# Fitting an antibody to an AsnC family regulator

How does an antibody hold a surface that is partly greasy and partly charged? This site, on an AsnC family transcriptional regulator from Pseudodonghicola, mixes alanine and leucine with glutamates across a helix, a loop and a strand. Covering nonpolar atoms pays, but charges stripped of water need new partners.

The target sequence: MSTCVFIQLRCKPGTTYRVAEKIALREIHSELYSTSGEYDLLMKVYIPESEDVGKYINDHLLDIEGIERSMTTMTYKVF

The starting antibody Fv: VH: QVQLVQSGGGVVQPGRSLKLSCLASGYTSDDFYMNWVKQRPGRGLEWIGRILVKYGYLHYNQDFKDRFTISRDKSKNTLYLQMNSLRPEDTAVYYCARSTPFYFDDWGQGTLVTVSS VL: DIQMTQSPSTLSASVGDRVTITCKASENSVIALSWYQQKPGKAPKLLIYGASRLQTGVPSRFSGSGSGTDFTLTISSLQPDDFATYYCGQEFKRLFTFGQGTKVEVK

In silico complex, binder last:
């Protein structure tokens, strides 16, 4: 079983495309979008229930150079 | 120097199998995809699928998934395309290509496969 | 799946002409488009990635533009080396699709 989370990323200016390439190579996302506004990328990720969400994101995502900020939104119920 | 060298093509009868090879050299990283692309004579490019070399994740064009299998041998830096139950419409040049997630930046020389009785 | 439709299928041009090739995606995509050149008997070669970024070693007469569903490859002044077939390509949800190609040939 897995938990669906959404992750928004703010990237250093000029790095969004390269950050997106590195994220895509991690193969952890279900969907990945570029976005307007305060954040530059939006990810949909299914994290195994056996994993700590915070640790999973830190281990698989936050070492990518160019990420300035992240915001994780947990989900509970699909309508 | 980055190079992709292909081998394994030829003439085969319908219903037979064939395995294509693509040897990669000169790469300092395994953080990229290797792809197969089909081009029938006088036709456009058709993507078959890819494998992420580092982790082995596979993505396929559904039109090929039932008869074609992509694999690699990291110790030999070699990409493979296993082609089963070959049909005359599989007659084509097959390219291996290295890619980022979004575009192809290196291509092999192509391998001709002819399926003919 | 996203279909990529190129226009025109064939284009006759002379050296020095400005050439424009279009590629239209069936859906608005979040993944940027790429352009490839292929000469007979040769493998394709990357020209443009990210819709408008020129690959290293590609002459500056090549340029790309567009966003959303409509993309354009432009050759500002066609040279003899530019007679070839051109393909657009795009990745969406881990599936690549190519346009059907545009052959640029001698008028």
């Amino acid at each position: 079983m897995s938990t669906c989370v959404f992750i928004q990323l703010r990237c250093k200016p000029g790095t969004t495309y390269r950050v997106a390439e590195k994220i895509a190579l991690r193969e952890i996302h279900s969907e990945l979008y570029s976005t307007s506004g305060e954040y530059d990328l939006l990810m949909k990720v299914y994290i195994p229930e056996s994993e700590d969400v915070g640790k999973y994101i830190n281990d698989h995502l936050l070492d990518i150079e160019g990420i300035e900020r992240s915001m994780t939104t947990m989900t509970y119920k699909v309508f | 120097q980055v190079q992709l060298v292909q081998s394994g093509g030829g003439v085969v009868q319908p219903g037979r199998s064939l395995k294509l090879s693509c040897l990669a050299s000169g790469y300092t990283s395994d953080d990229f995809y290797m792809n197969w692309v089909k081009q029938r004579p006088g036709r456009g490019l058709e993507w078959i699928g890819r494998i992420l070399v580092k982790y082995g994740y596979l993505h396929y064009n559904q039109d090929f998934k039932d008869r074609f299998t992509i694999s690699r041998d990291k110790s030999k830096n070699t990409l493979y395309l296993q082609m089963n139950s070959l049909r005359p419409e599989d007659t084509a040049v097959y390219y291996c290509a290295r890619s980022t997630p979004f575009y192809f930046d290196d291509w092999g020389q192509g391998t001709l496969v002819t399926v003919s009785s | 799946d996203i279909q990529m439709t190129q226009s025109p299928s064939t284009l006759s041009a002379s050296v020095g002409d400005r050439v424009t090739i279009t590629c239209k995606a069936s859906e608005n995509s979040v993944i940027a488009l790429s352009w490839y050149q292929q000469k007979p008997g040769k493998a394709p070669k990357l020209l443009i990635y990210g819709a408008s970024r020129l690959q290293t070693g590609v002459p500056s007469r090549f340029s790309g533009s567009g966003s959303g569903t409509d993309f354009t490859l432009t050759i500002s002044s066609l040279q003899p080396d530019d007679f070839a077939t051109y393909y657009c390509g795009q990745e969406f949800k881990r599936l690549f699709t190519f346009g059907q190609g545009t052959k640029v040939e001698v008028k």

Numbering is sequential along each chain, and binder residues are called heavy or light. All structures and outcomes here are computed, with no experiment behind them. Each design is compared with the baseline, the best one so far.

## Heavy Y57N/light R94Y

Heavy Y57 in CDR-H2 rests against target E27. Light R94 in CDR-L3 forms a salt bridge with that glutamate, touches target H29 and hydrogen-bonds to its backbone. Suppose we claim that heavy Y57N/light R94Y binds better. Do you agree?

The prediction agrees, and this becomes the baseline. Heavy N57 hydrogen-bonds to target E27, while light Y94 lies against target E27 and H29, bonding to the histidine's side chain and backbone. Light I31 also reaches target L32 and Y33. These gains may outweigh the lost salt bridge, though neither mutation can take sole credit.

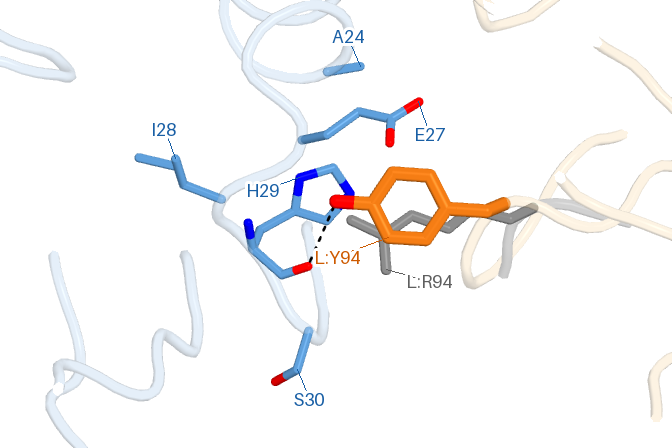
Light R94Y beside target E27 and H29, with the old side chain gray, the new one orange and target residues blue. Here and below, any dashes link polar atoms that lie close in one sampled model; some don't hold up in repeat predictions, and the text doesn't count them.

## Light R53F

Light R53 in CDR-L2 has no lasting target contact. How does R53F alter recognition?

Predicted recognition is essentially unchanged, so the baseline stays. Phenylalanine finds no steady partner either, probably leaving the swap outside the interface.

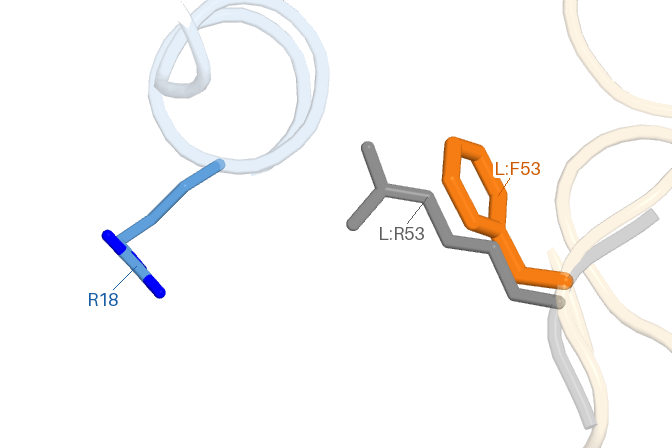
Light R53F with target R18.

## Heavy Y33G

Heavy Y33 in CDR-H1 leans on target L25 and hydrogen-bonds to target E27. Is binding preserved, improved or reduced by Y33G?

Predicted binding is greatly reduced, and the complex cannot be placed reliably. Glycine presumably forfeits both the ring that covers the leucine and the hydroxyl that serves the glutamate.

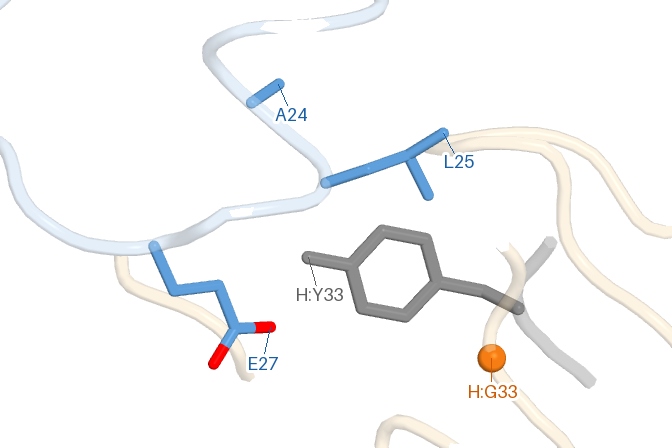
Heavy Y33G with target A24, L25 and E27.

## Heavy F32Y/Y33R

Heavy F32 only grazes target L25, beside heavy Y33 with its hold on target L25 and E27. True or false: F32Y/Y33R binds about as well as the baseline?

False; it is predicted to bind worse. Heavy Y32 still grazes the leucine. Heavy R33 gains a salt bridge to target E27 and a hydrogen bond to the target A24 backbone, but leaves target L25, and packing is lost elsewhere too. Charge pairing may not repay that loss, although the mutations are not separated.

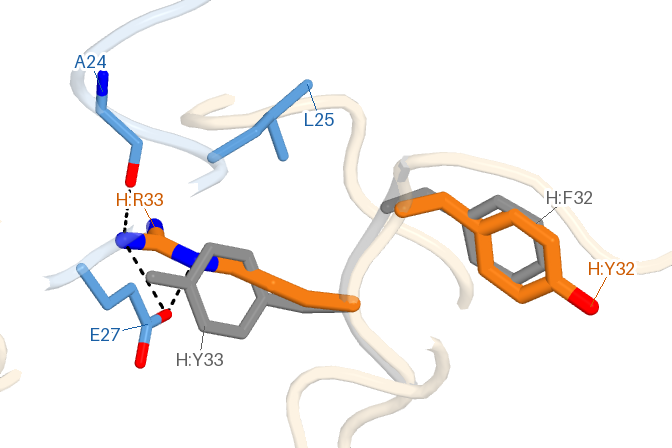
Heavy F32Y/Y33R with target A24, L25 and E27, the old binder laid onto the new pose.

## Heavy Y33S/F102T

Heavy Y33 spans target L25 and E27, while heavy F102 in CDR-H3 covers target Y17, A20, E21 and A24 on the helix. How does Y33S/F102T affect the thermodynamic favourability of binding?

It drops sharply in the prediction, with no trustworthy arrangement of the complex. Small hydroxyl-bearing side chains probably cannot fill the space of these rings; either loss might suffice.

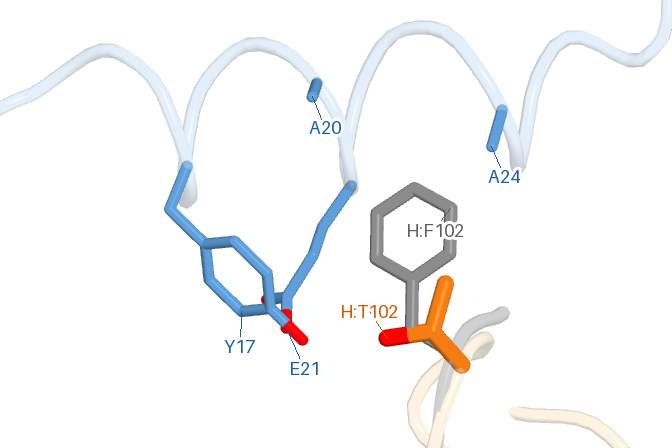
Heavy F102T with target Y17, A20, E21 and A24, the variant laid onto the earlier pose.

## Heavy T100Y/light Y94L

Heavy T100 in CDR-H3 touches target E21, and light Y94 holds target E27 and H29. Would you agree that heavy T100Y/light Y94L is a better binder?

The prediction disagrees: it binds far worse. Heavy Y100 meets target L25 instead, and light L94 merely brushes target H29. Leucine cannot supply the tyrosine's hydrogen bonds, a plausible cost, but the bulkier heavy residue may contribute.

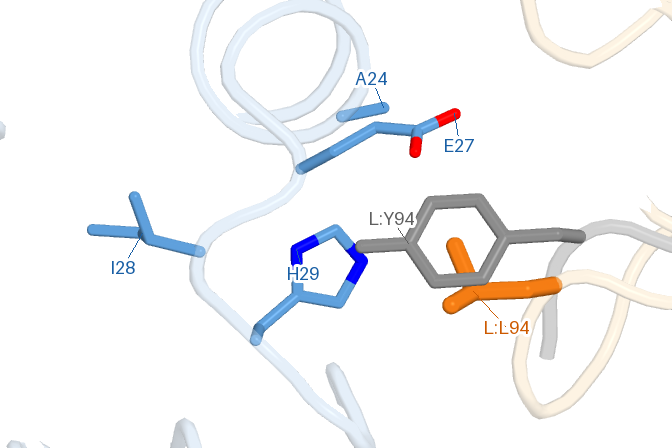
Light Y94L with target A24, E27, I28 and H29.

## Light N28D

Light N28 in CDR-L1 just skims target Y33. What does N28D do to recognition?

Modelled recognition hardly changes, and the baseline stands. The aspartate makes no steady contact, so its charge probably stays in water.

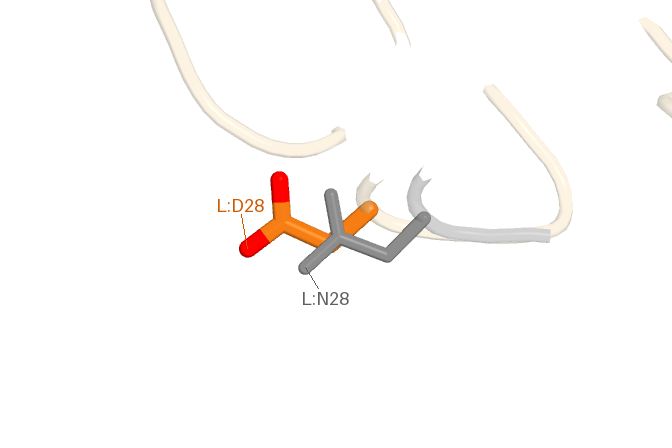
Light N28D, with no target residue close enough to draw.

## Heavy T100S/F102L

Heavy T100 meets target E21, and heavy F102 spreads along the helix from target Y17 to A24. Does T100S/F102L preserve, improve or reduce binding?

Predicted binding falls steeply, and no dependable pose emerges. Leucine remains hydrophobic, so the ring's size and flatness may matter, though the threonine's lost methyl group could share the blame.

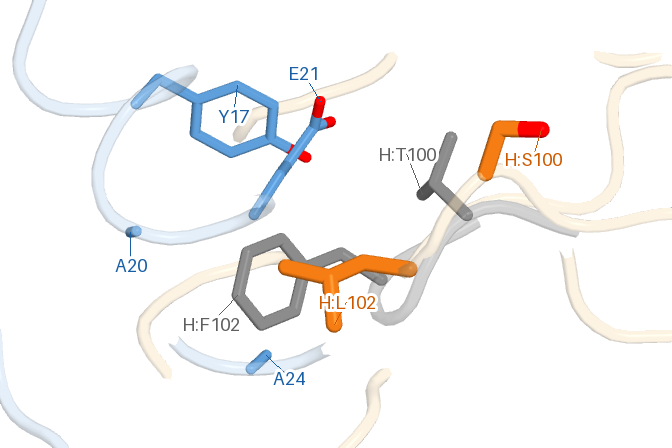
Heavy T100S/F102L with target Y17, A20, E21 and A24, the variant laid onto the earlier pose.

## Light G50L

Light G50 in CDR-L2 makes only glancing contact with target Y17. True or false: G50L and the baseline bind about equally?

True, as predicted, and we keep the baseline. The leucine settles against target Y17, but light A32 loses its contact there, so the exchange may simply cancel.

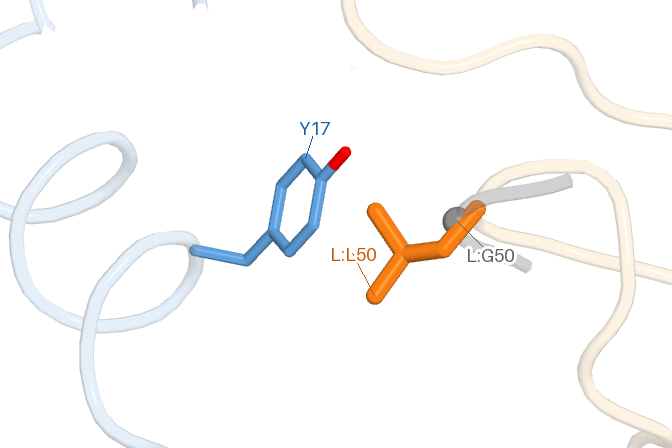
Light G50L with target Y17.

## Light Y94S

Light Y94 lies on target E27 and H29, hydrogen-bonding to the latter. Does Y94S make binding more favourable, less, or neither?

Computed favourability goes down. Serine keeps no steady contact, and light I31 leaves target L32 and Y33. A hydroxyl on so short a side chain apparently cannot reach the loop.

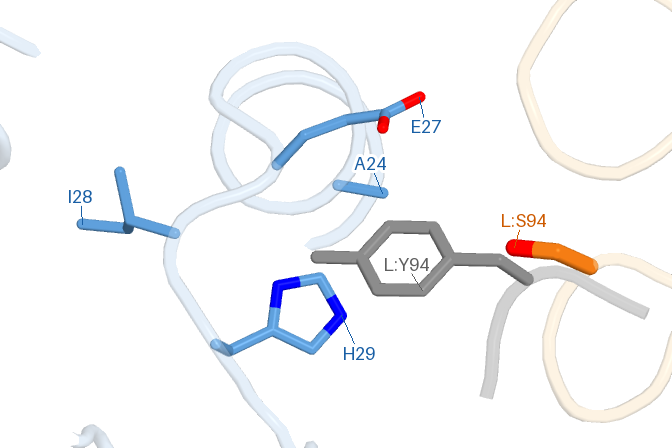
Light Y94S with target A24, E27, I28 and H29.

## Heavy N57I

Heavy N57 touches and hydrogen-bonds to target E27. Suppose we claim that N57I binds better. Do you agree?

The prediction says it is about equal, so asparagine stays. Isoleucine still rests on the glutamate without the hydrogen bond, suggesting that this bond adds little.

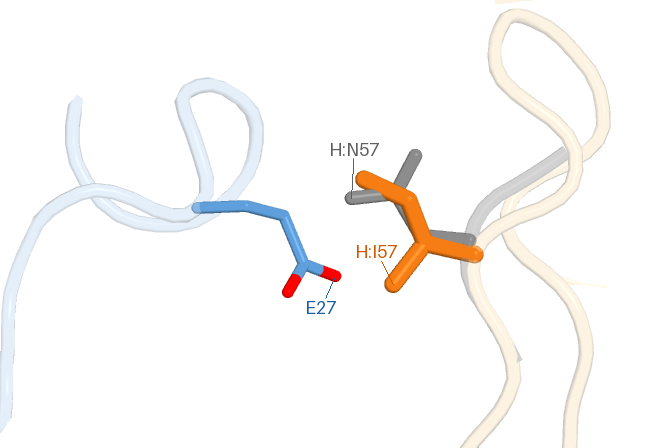
Heavy N57I with target E27.

## Light Y94E

Light Y94 supplies packing and hydrogen bonds at the target's E27 to H29 loop. How does Y94E alter recognition?

Predicted recognition worsens greatly. The glutamate finds no stable partner, and light I31 again loses target L32 and Y33. Repulsion from target E27 could explain why it fares worse than serine.

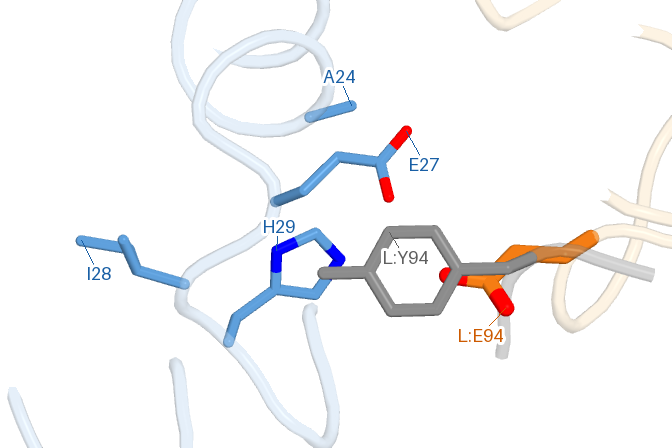
Light Y94E with target A24, E27, I28 and H29.

## Heavy L52T

Heavy L52 in CDR-H2 sits against target E27. Is binding preserved, improved or reduced by L52T?

It is much reduced in the model. Threonine scarcely reaches target L25 and E27. Heavy D31 gains a salt bridge to target K22, but light F92 leaves target Y33 and light Y94 loses a hydrogen bond to target H29. The shorter side chain may let the whole binder shift.

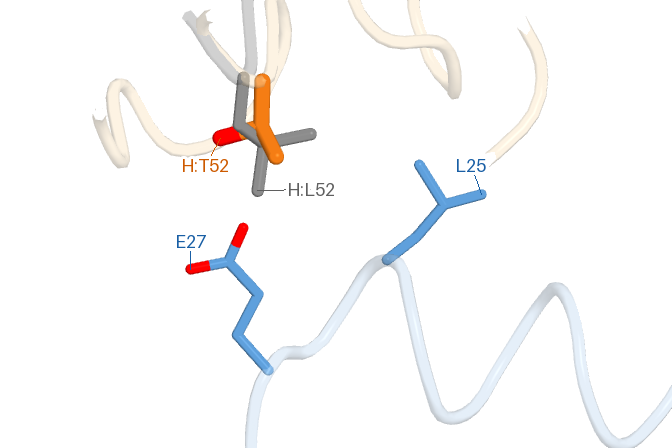
Heavy L52T with target L25 and E27.

## Heavy Y55T

Heavy Y55 in CDR-H2 makes no consistent target contact. True or false: Y55T binds about as well as the baseline?

False; it is predicted to bind better and becomes the baseline. Threonine only brushes target E27, while heavy N57 and H59 stop packing against it. These contacts do not explain the gain.

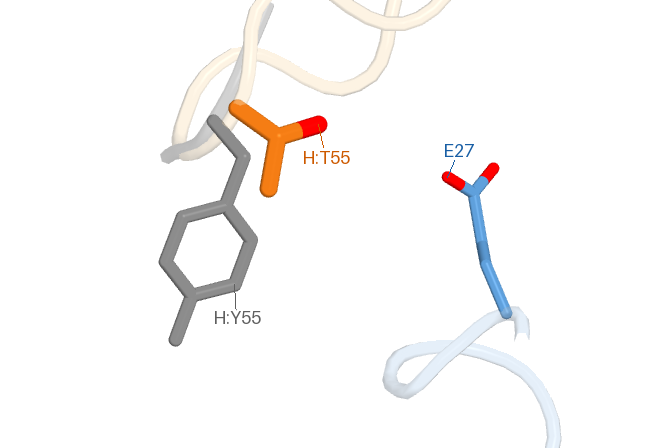
Heavy Y55T with target E27.

## Heavy F102Q

Heavy F102 covers target Y17, A20, E21 and A24. What happens to the thermodynamic favourability of binding with F102Q?

It is predicted to fall a long way. Glutamine just grazes target Y17 and E21 and abandons the alanines. Tested alone, this mutation supports the inference that the helix needs a broad nonpolar face here.

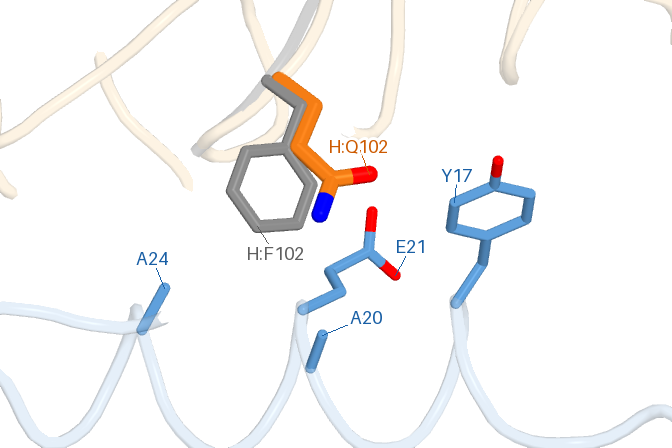
Heavy F102Q with target Y17, A20, E21 and A24.

## Heavy Y103H

Heavy Y103 in CDR-H3 rests on target Y17. Would you agree that Y103H is a better binder?

The prediction agrees, and this becomes the baseline. Histidine keeps the packing and adds a hydrogen bond to target Y17. Heavy T100 now hydrogen-bonds to target E21, and light I31 reaches target S34. The smaller ring may let polar groups line up better.

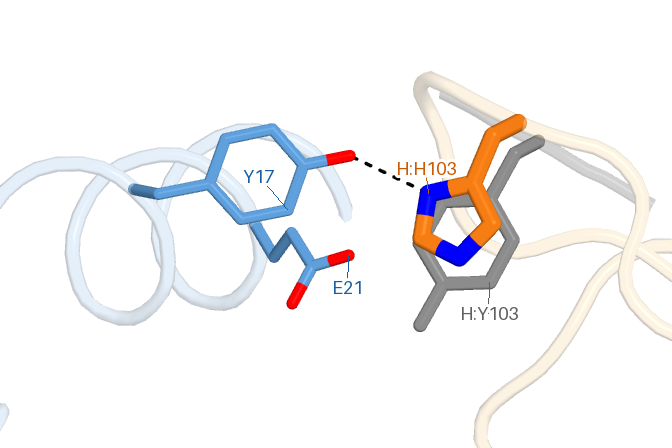
Heavy Y103H with target Y17 and E21.

## Heavy P101R

Heavy P101 in CDR-H3 nestles against target E21, A24 and L25. How does P101R alter recognition?

Predicted recognition is far worse, with no reliable pose, so the baseline stays. Arginine might have paired with the glutamate, but it probably crowds this spot and removes proline's restraint on the loop.

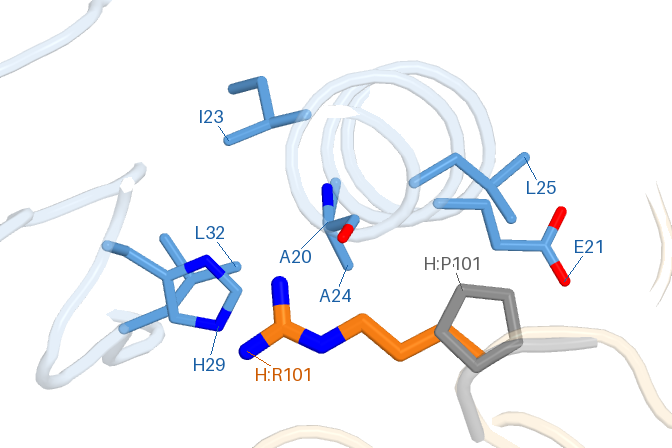
Heavy P101R with target residues including E21, A24 and L25, the variant laid onto the earlier pose.

## What this target wants

The best design carries heavy Y55T/Y57N/Y103H and light R94Y. It is predicted to bind far better than the start, with a confidently modelled interface.

Its sequence: VH: QVQLVQSGGGVVQPGRSLKLSCLASGYTSDDFYMNWVKQRPGRGLEWIGRILVKTGNLHYNQDFKDRFTISRDKSKNTLYLQMNSLRPEDTAVYYCARSTPFHFDDWGQGTLVTVSS VL: DIQMTQSPSTLSASVGDRVTITCKASENSVIALSWYQQKPGKAPKLLIYGASRLQTGVPSRFSGSGSGTDFTLTISSLQPDDFATYYCGQEFKYLFTFGQGTKVEVK

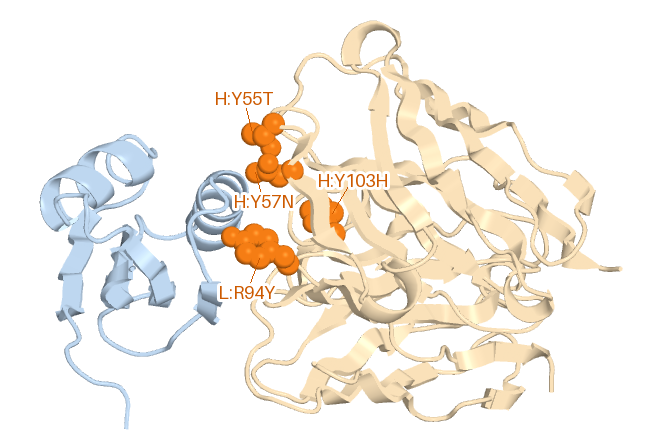
The final complex, target pale blue and binder pale orange, with side chains changed from the start as orange spheres.

On the target helix, the predictions favor compact heavy P101 and aromatic heavy F102 over the nonpolar patch, with heavy T100 and H103 hydrogen-bonding to target E21 and Y17. At the target loop they favor tyrosines at heavy 33 and light 94, which combine packing with hydrogen bonds, supported by heavy L52. Heavy 57 accepts asparagine or isoleucine, and heavy 55 does better with threonine than tyrosine.

Light I31, F92 and K93 contact the target strand, though no design tests them directly. The swaps at light 28, 50 and 53 make little difference.

The predictions argue against shrinking heavy Y33, L52, F102 or light Y94, putting arginine at heavy 101, or bringing an acid near target E27. They also give no reason to trade a well-fitted ring for a salt bridge.